# Side-chain replacements in a nanobody against a methyltransferase DNA binding domain protein

The target is a methylated-DNA-[protein]-cysteine S-methyltransferase DNA binding domain-containing protein.

Target sequence: MARKSWQEKLADDKDLPRVEKITDKMSKRWGEGTFVIPAPREVDEIMREVPEGKLITINQIRQILAKKHNATIACPITTGIFAWIAAHAAEEARAEGKKDITPWWRTLKTGGILNEKYPGGIERQKELLEKEGHKIIQKGKKYVVADFEKHLIQL

Starting nanobody, numbered sequentially along the chain: EVQLVESGGGLVQPGGSLRLSCAASGYTFTTMTFGWYRQAPGKGREFVAAIDFGGKTEYADSVKGRFTISRDNSKNTVYLQMNSLRAEDTAVYYCAARGLLRKEFRYWGQGTQVTVSS

The predicted pose of the binder on its target:
Amino acid sequence: MARKSWQEKLADDKDLPRVEKITDKMSKRWGEGTFVIPAPREVDEIMREVPEGKLITINQIRQILAKKHNATIACPITTGIFAWIAAHAAEEARAEGKKDITPWWRTLKTGGILNEKYPGGIERQKELLEKEGHKIIQKGKKYVVADFEKHLIQL
Amino acid sequence: EVQLVESGGGLVQPGGSLRLSCAASGYTFTTMTFGWYRQAPGKGREFVAAIDFGGKTEYADSVKGRFTISRDNSKNTVYLQMNSLRAEDTAVYYCAARGLLRKEFRYWGQGTQVTVSS
Repeated sequence: MARKSWQEKLADDKDLPRVEKITDKMSKRWGEGTFVIPAPREVDEIMREVPEGKLITINQIRQILAKKHNATIACPITTGIFAWIAAHAAEEARAEGKKDITPWWRTLKTGGILNEKYPGGIERQKELLEKEGHKIIQKGKKYVVADFEKHLIQL
Repeated sequence: EVQLVESGGGLVQPGGSLRLSCAASGYTFTTMTFGWYRQAPGKGREFVAAIDFGGKTEYADSVKGRFTISRDNSKNTVYLQMNSLRAEDTAVYYCAARGLLRKEFRYWGQGTQVTVSS
């Protein structure tokens, strides 16, 4: 059986989204309450709405999803994974000739940090961000959008 | 790009009923808020109803109790059931949508004519 395409991974919700109670074991890291494991598609849909010249961080996506689902937090692990899947699915769709794709390059790690696992690595995300007027600076091994906070979508 | 196509408009007598449909394409439908607006000749576009991703509804006072907005995510379709229609409901009805990030409806259909006349 061939491996699933990125678009197939993005469309595969299984039983998501799902709100779970934060267990005593998890609470030392995550606090108390509930967490939502989002569906991959709802992460993609948030990313798709970020307009040109604006940015969003994974933490902001988690805040939106926690609020949407009346959860204390959104899962710190899966939300970033689903953004990564959405980014690769968007480039897969572009390679197939689709023009209306998720503008994945506008999604950053917390702190305004570019993500090397996104399609084409740092260089590609940097190039796309620069076309939209952003300046990328290097801080050690990390690449950051200069003044990213001024360009964040307002929640 | 999100595309919205309305259907179900037509001519109906006062007191009658009509069901409008709005088919959405281009996006996953599940996170969007949808609305219906209407525009009578010579007037501005006015809000009719909205339904958010969680199913919470809002209605203009002029249609409360007569109109019901609903959504079927499996069909990417939003409906407006219009009962007890009046001549004042005559207008072009527009489907609109917005996502989770923005306050304004940004995606609009081309509209469907509803005429309430004897």

All structures and outcomes here are computed predictions, and none comes from an experiment.

## L101Y/Y107H

Following L101Y/Y107H, the binder is predicted to bind far less tightly than the starting design, which serves as the first template. In the template's CDR3, L101 rests against target E49, V50 and I153, while Y107 only grazes target E49. The mutant cannot be placed reliably on the target. Tyrosine may be too bulky for the leucine's site, but the two replacements cannot be judged separately.

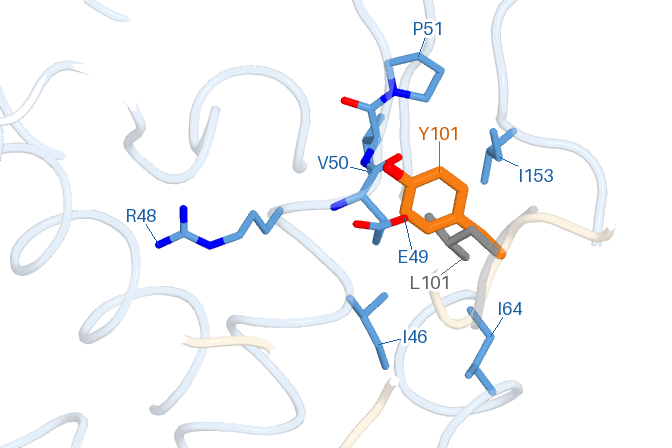
L101Y near target E49, V50 and I153, with the mutant laid onto the template's pose and the old side chain gray, the new one orange and target residues blue. Dashes in these pictures mark polar contacts in a single prediction; the description keeps to bonds found in a majority of the models.

## Y27N

Y27N renders the binder much less potent in predicted binding. Y27, in CDR1, lies against R48 on a target helix, whereas the asparagine mutant has no dependable binding pose. A small amide probably cannot replace the broad surface that a ring offers to arginine.

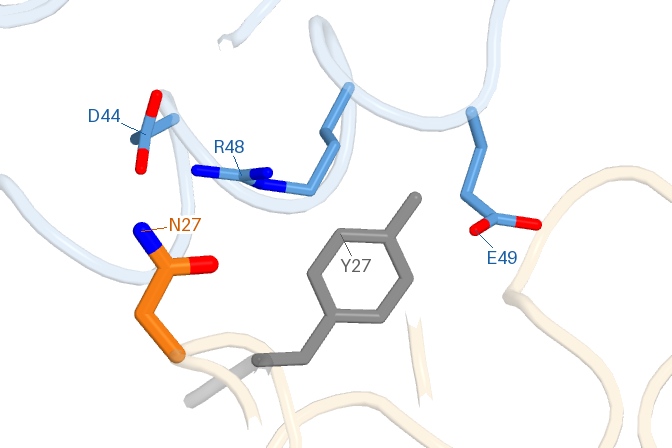
Y27N near target D44, R48 and E49, with the mutant laid onto the template's pose.

## T31S

With T31S in place, the binder is predicted to outbind the template. T31 of CDR1 touches target E42 and E45 and hydrogen-bonds to E45. Serine keeps a bond to E45 and adds both a backbone bond to it and a bond to target K68. Nearby, binder Y27 gains a bond to target D44, and binder F29 and T30 engage E45 as T28 loses its packing there. Removing a methyl group may let the loop settle better against the helix. T31S joins the template.

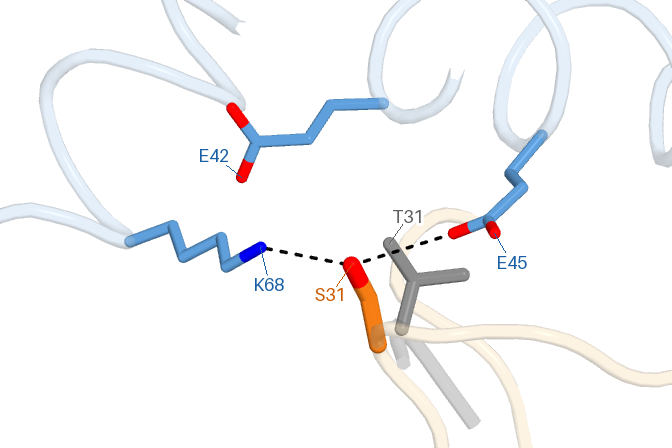
T31S beside target E42, E45 and K68.

## S31H

For predicted binding to the target, S31H is very harmful. It removes the serine that bonds to target E45 and K68, and the mutant's position on the target becomes uncertain. Since serine also outperforms threonine, the likely explanation is limited room. The template keeps S31.

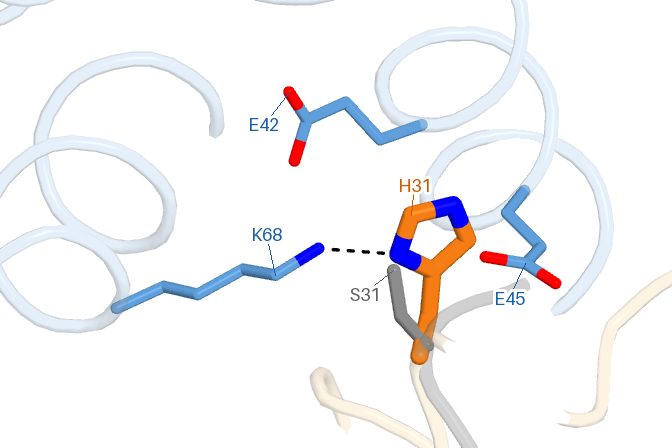
S31H beside target E42, E45 and K68.

## Y27W/R102L

Following Y27W/R102L, the binder is expected to bind more tightly. Binder Y27 hydrogen-bonds to target D44 and R48; tryptophan bonds to E45 instead and extends the ring's packing from E45 and R48 to E49. In CDR3, R102 leans on target P51, whereas leucine meets target I153. Binder L101 also reaches target I56, and binder T28 bonds to E45 as F29 and T30 give up contacts there.

Both replacements plausibly improve nonpolar packing, although this mutant cannot divide the credit. Both are carried forward.

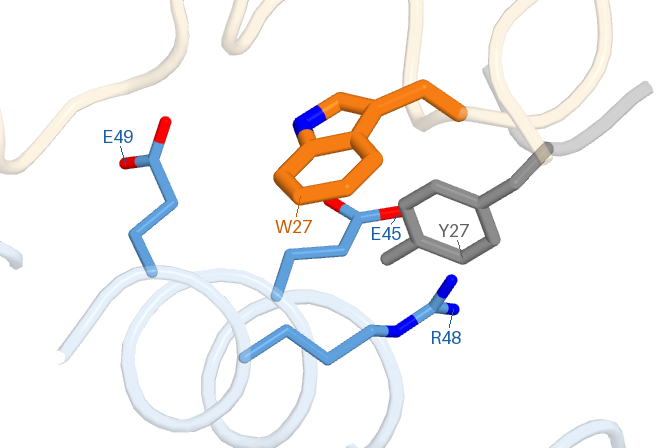
Y27W against target E45, R48 and E49, with the old binder laid onto the new pose.

## L102K

L102K renders the modelled binder far less potent at binding the target. Leucine's contact with target I153 disappears, and lysine finds no lasting partner. CDR1 also changes, with binder T30 and S31 bonding to target E45 in place of T28. A flexible, charged side chain seems poorly suited to the nonpolar surroundings of target P51 and I153. L102 stays.

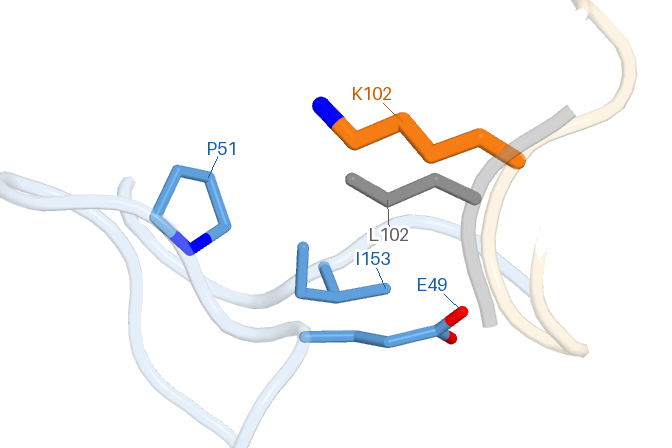
L102K near target E49, P51 and I153.

## G99S

With G99S in place, the binder is predicted to underperform the template by a wide margin. G99 of CDR3 makes a backbone hydrogen bond to target E49, and the mutant yields no trustworthy pose for comparison. The loop may need glycine's small size or its unusual backbone freedom. G99 is retained.

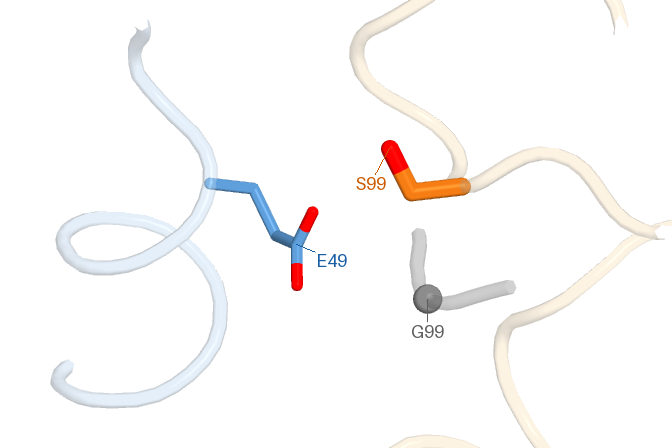
G99S beside target E49.

## S31Q/L100Q

For computed binding, S31Q/L100Q is strongly detrimental. Binder position 31 trades its hydrogen bond to target K68 for packing against E42 and E45. In CDR3, L100 nestles against target I46, I64 and K68. Glutamine there loses I64 but hydrogen-bonds to target E45, K68 and the backbone of E42.

The new bonds may not repay the cost of stripping water from an amide, though either replacement could be responsible. Neither is kept.

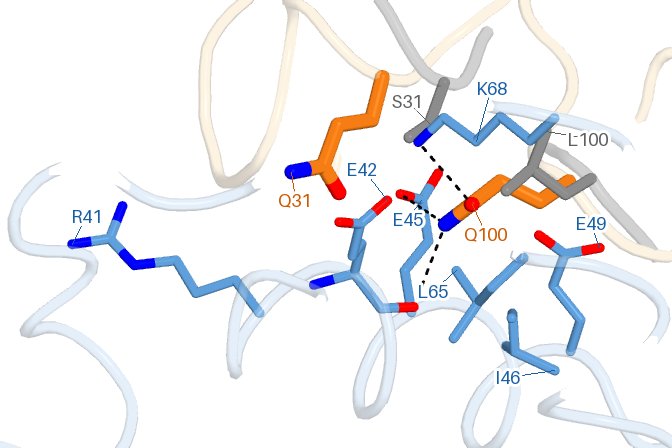
S31Q/L100Q among target E42, E45, I46 and K68.

## L101F

Following L101F, the binder is predicted to bind much less tightly. Binder L101 fits against target E49, V50, I56 and I153 and makes a backbone bond to E49. Phenylalanine loses that bond and exchanges V50 and I56 for target I46, I64 and L155. The rigid ring apparently sits differently in this hydrophobic patch, suggesting that shape matters as well as nonpolar character. L101 remains.

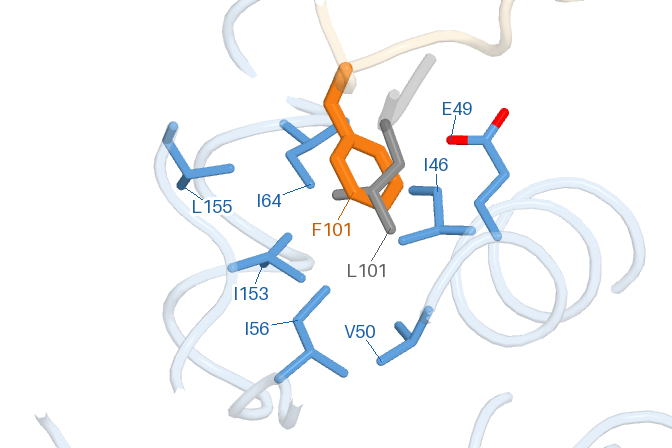
L101F among target I46, V50, I56, I64, I153 and L155.

## W27Y/L101I

W27Y/L101I renders the binder far less potent in predicted binding. Tyrosine lacks tryptophan's hydrogen bond to target E45 and its contact with E49, and binder T28 loses its bonds to E45. Isoleucine preserves the backbone bond to target E49 but gives up V50 and I56 while picking up I46, perhaps because it branches closer to the backbone. Either replacement could explain the decline, and the template is unchanged.

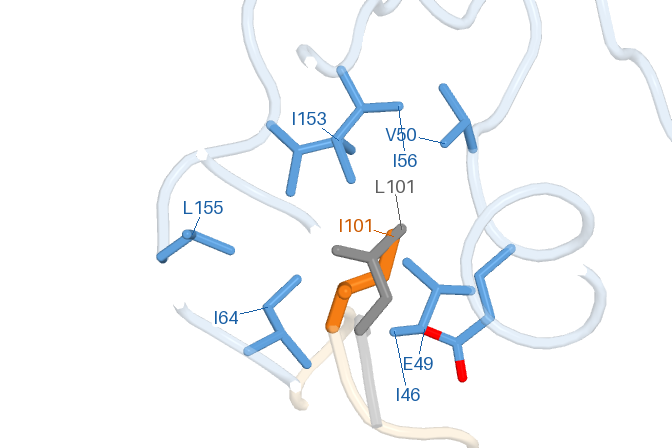
L101I among target I46, E49, V50, I56 and I153.

## T28K

With T28K in place, the binder is expected to fall far short of the template. T28 of CDR1 holds target E45 through both backbone and side-chain hydrogen bonds, whereas lysine merely brushes target R41 and E45. Binder W27 also loses its packing against E45 and E49. A positive charge near glutamate might look attractive, but a short, well-placed hydroxyl seems to be worth more. T28 is kept.

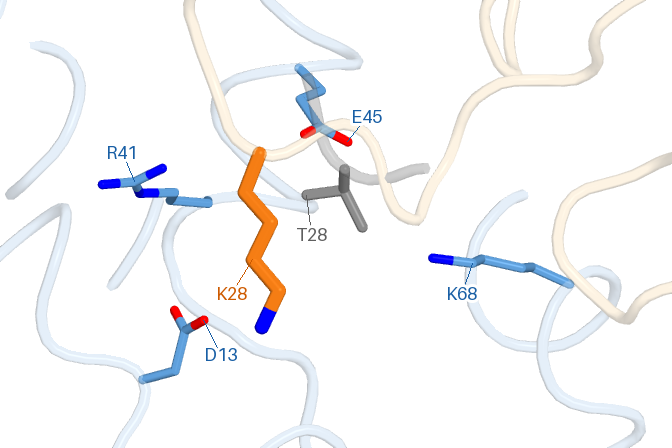
T28K near target R41, E45 and K68.

## Y107W

For predicted binding to the target, Y107W is beneficial. Y107 of CDR3 makes only glancing contact with target E49, and tryptophan has no persistent target contact, so direct interactions do not explain the gain. Elsewhere, binder R106 now lies against E49, and L102 forms a backbone bond to it while G99 loses one. The larger ring may act by adjusting the loop's shape. Y107W enters the template.

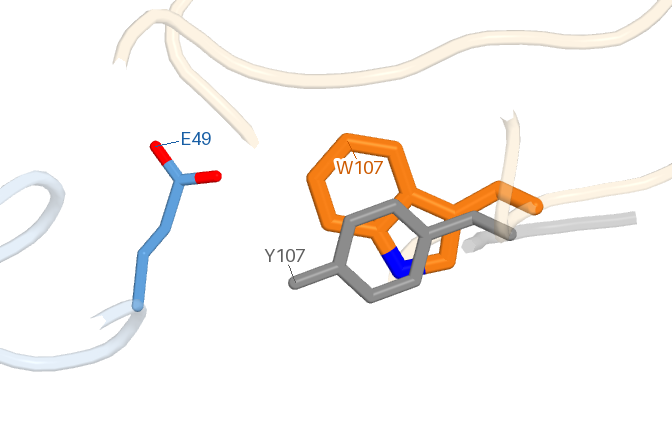
Y107W shown with target E49.

## L100D

Following L100D, the modelled binder holds the target far less tightly. Aspartate forms a salt bridge with target K68, but it loses leucine's contact with target I64 and brings a negative charge close to target E42 and E45. Binder S31 also loses its bond to K68. Repulsion and the cost of burying a charge probably outweigh the salt bridge. L100 stays.

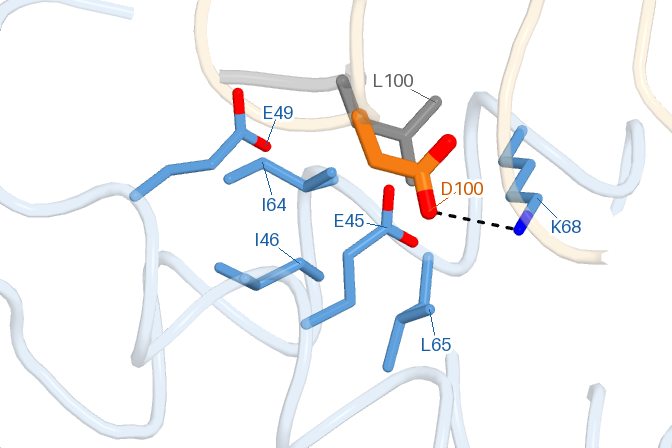
L100D among target E45, I46, I64 and K68.

## W27Y

W27Y renders the binder much less potent in computed binding. Tyrosine still lies against target E45 and R48, but without the hydrogen bond to E45 or the reach to E49. Binder T28, L102 and R106 also lose contacts. This reversion isolates position 27 and suggests that the larger indole helps seat both loops. W27 is retained.

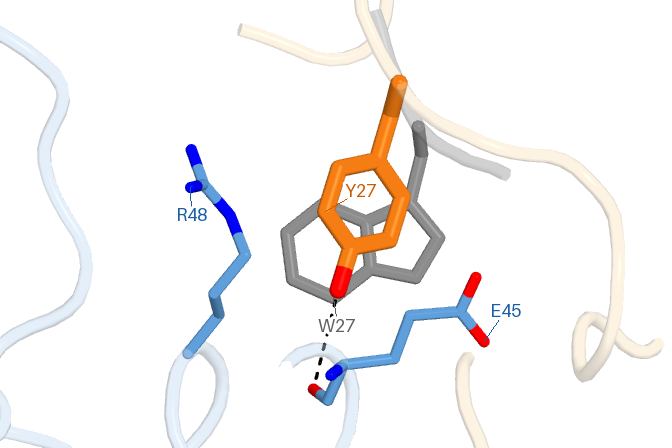
W27Y against target E45 and R48, with the old binder laid onto the new pose.

## L102R

With L102R in place, the binder is predicted to underperform the template greatly. In this template, L102 engages the target through a backbone bond to E49, a residue that arginine only skims. Binder W27 and T28 each lose a bond to target E45 as well. Since lysine also fares poorly here, a long cationic side chain may disturb how the binder sits. L102 remains.

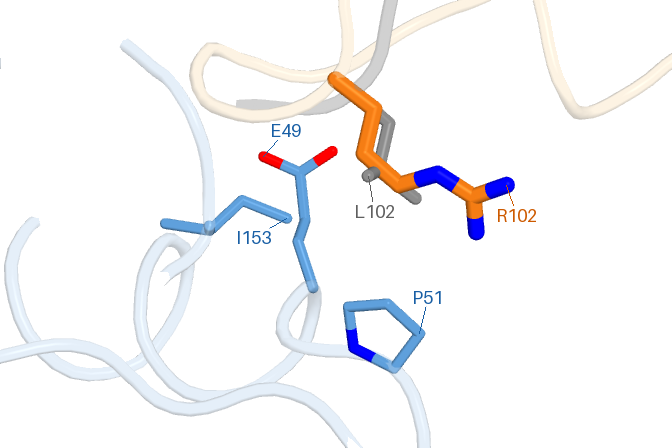
L102R near target E49, P51 and I153.

## The design with Y27W/T31S/R102L/Y107W

The best design overall carries Y27W/T31S/R102L/Y107W. It is predicted to bind far better than the starting nanobody, and its interface is modelled with confidence.

Final sequence: EVQLVESGGGLVQPGGSLRLSCAASGWTFTSMTFGWYRQAPGKGREFVAAIDFGGKTEYADSVKGRFTISRDNSKNTVYLQMNSLRAEDTAVYYCAARGLLLKEFRWWGQGTQVTVSS

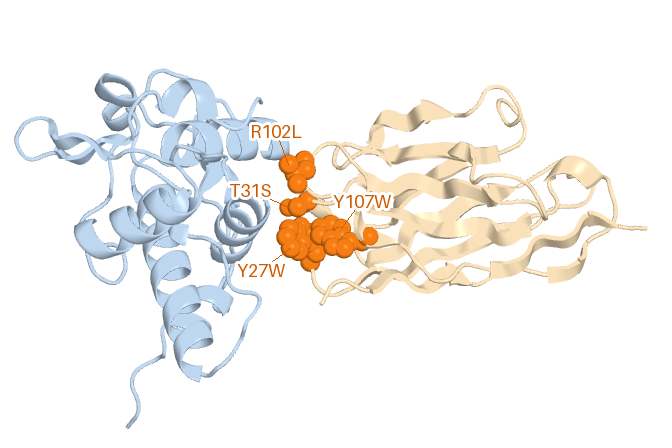
The whole final complex, with the target pale blue, the binder pale orange and the side chains changed by Y27W/T31S/R102L/Y107W as orange spheres.

## What this target wants from a binder

The predictions favor a binder that hydrogen-bonds to the target's helical residues E45, E49 and K68 while covering the adjacent hydrophobic patch. In CDR1, they favor tryptophan at 27 to span target E45, R48 and E49, threonine at 28 to hold E45, and a small serine at 31 to meet K68.

In CDR3, they favor glycine at 99 followed by three leucines whose backbones bond to target E49. Binder L100 covers target I46 and I64, and binder L101 fits against target V50, I56 and I153. Tryptophan is preferred to tyrosine at 107, probably for an indirect reason.

The predictions disfavor smaller side chains at binder position 27, bulk at 31, serine at 99, aspartate at 100 and an aromatic ring at 101. Despite the target's nearby glutamates, they also disfavor long, positively charged side chains at binder positions 28 and 102.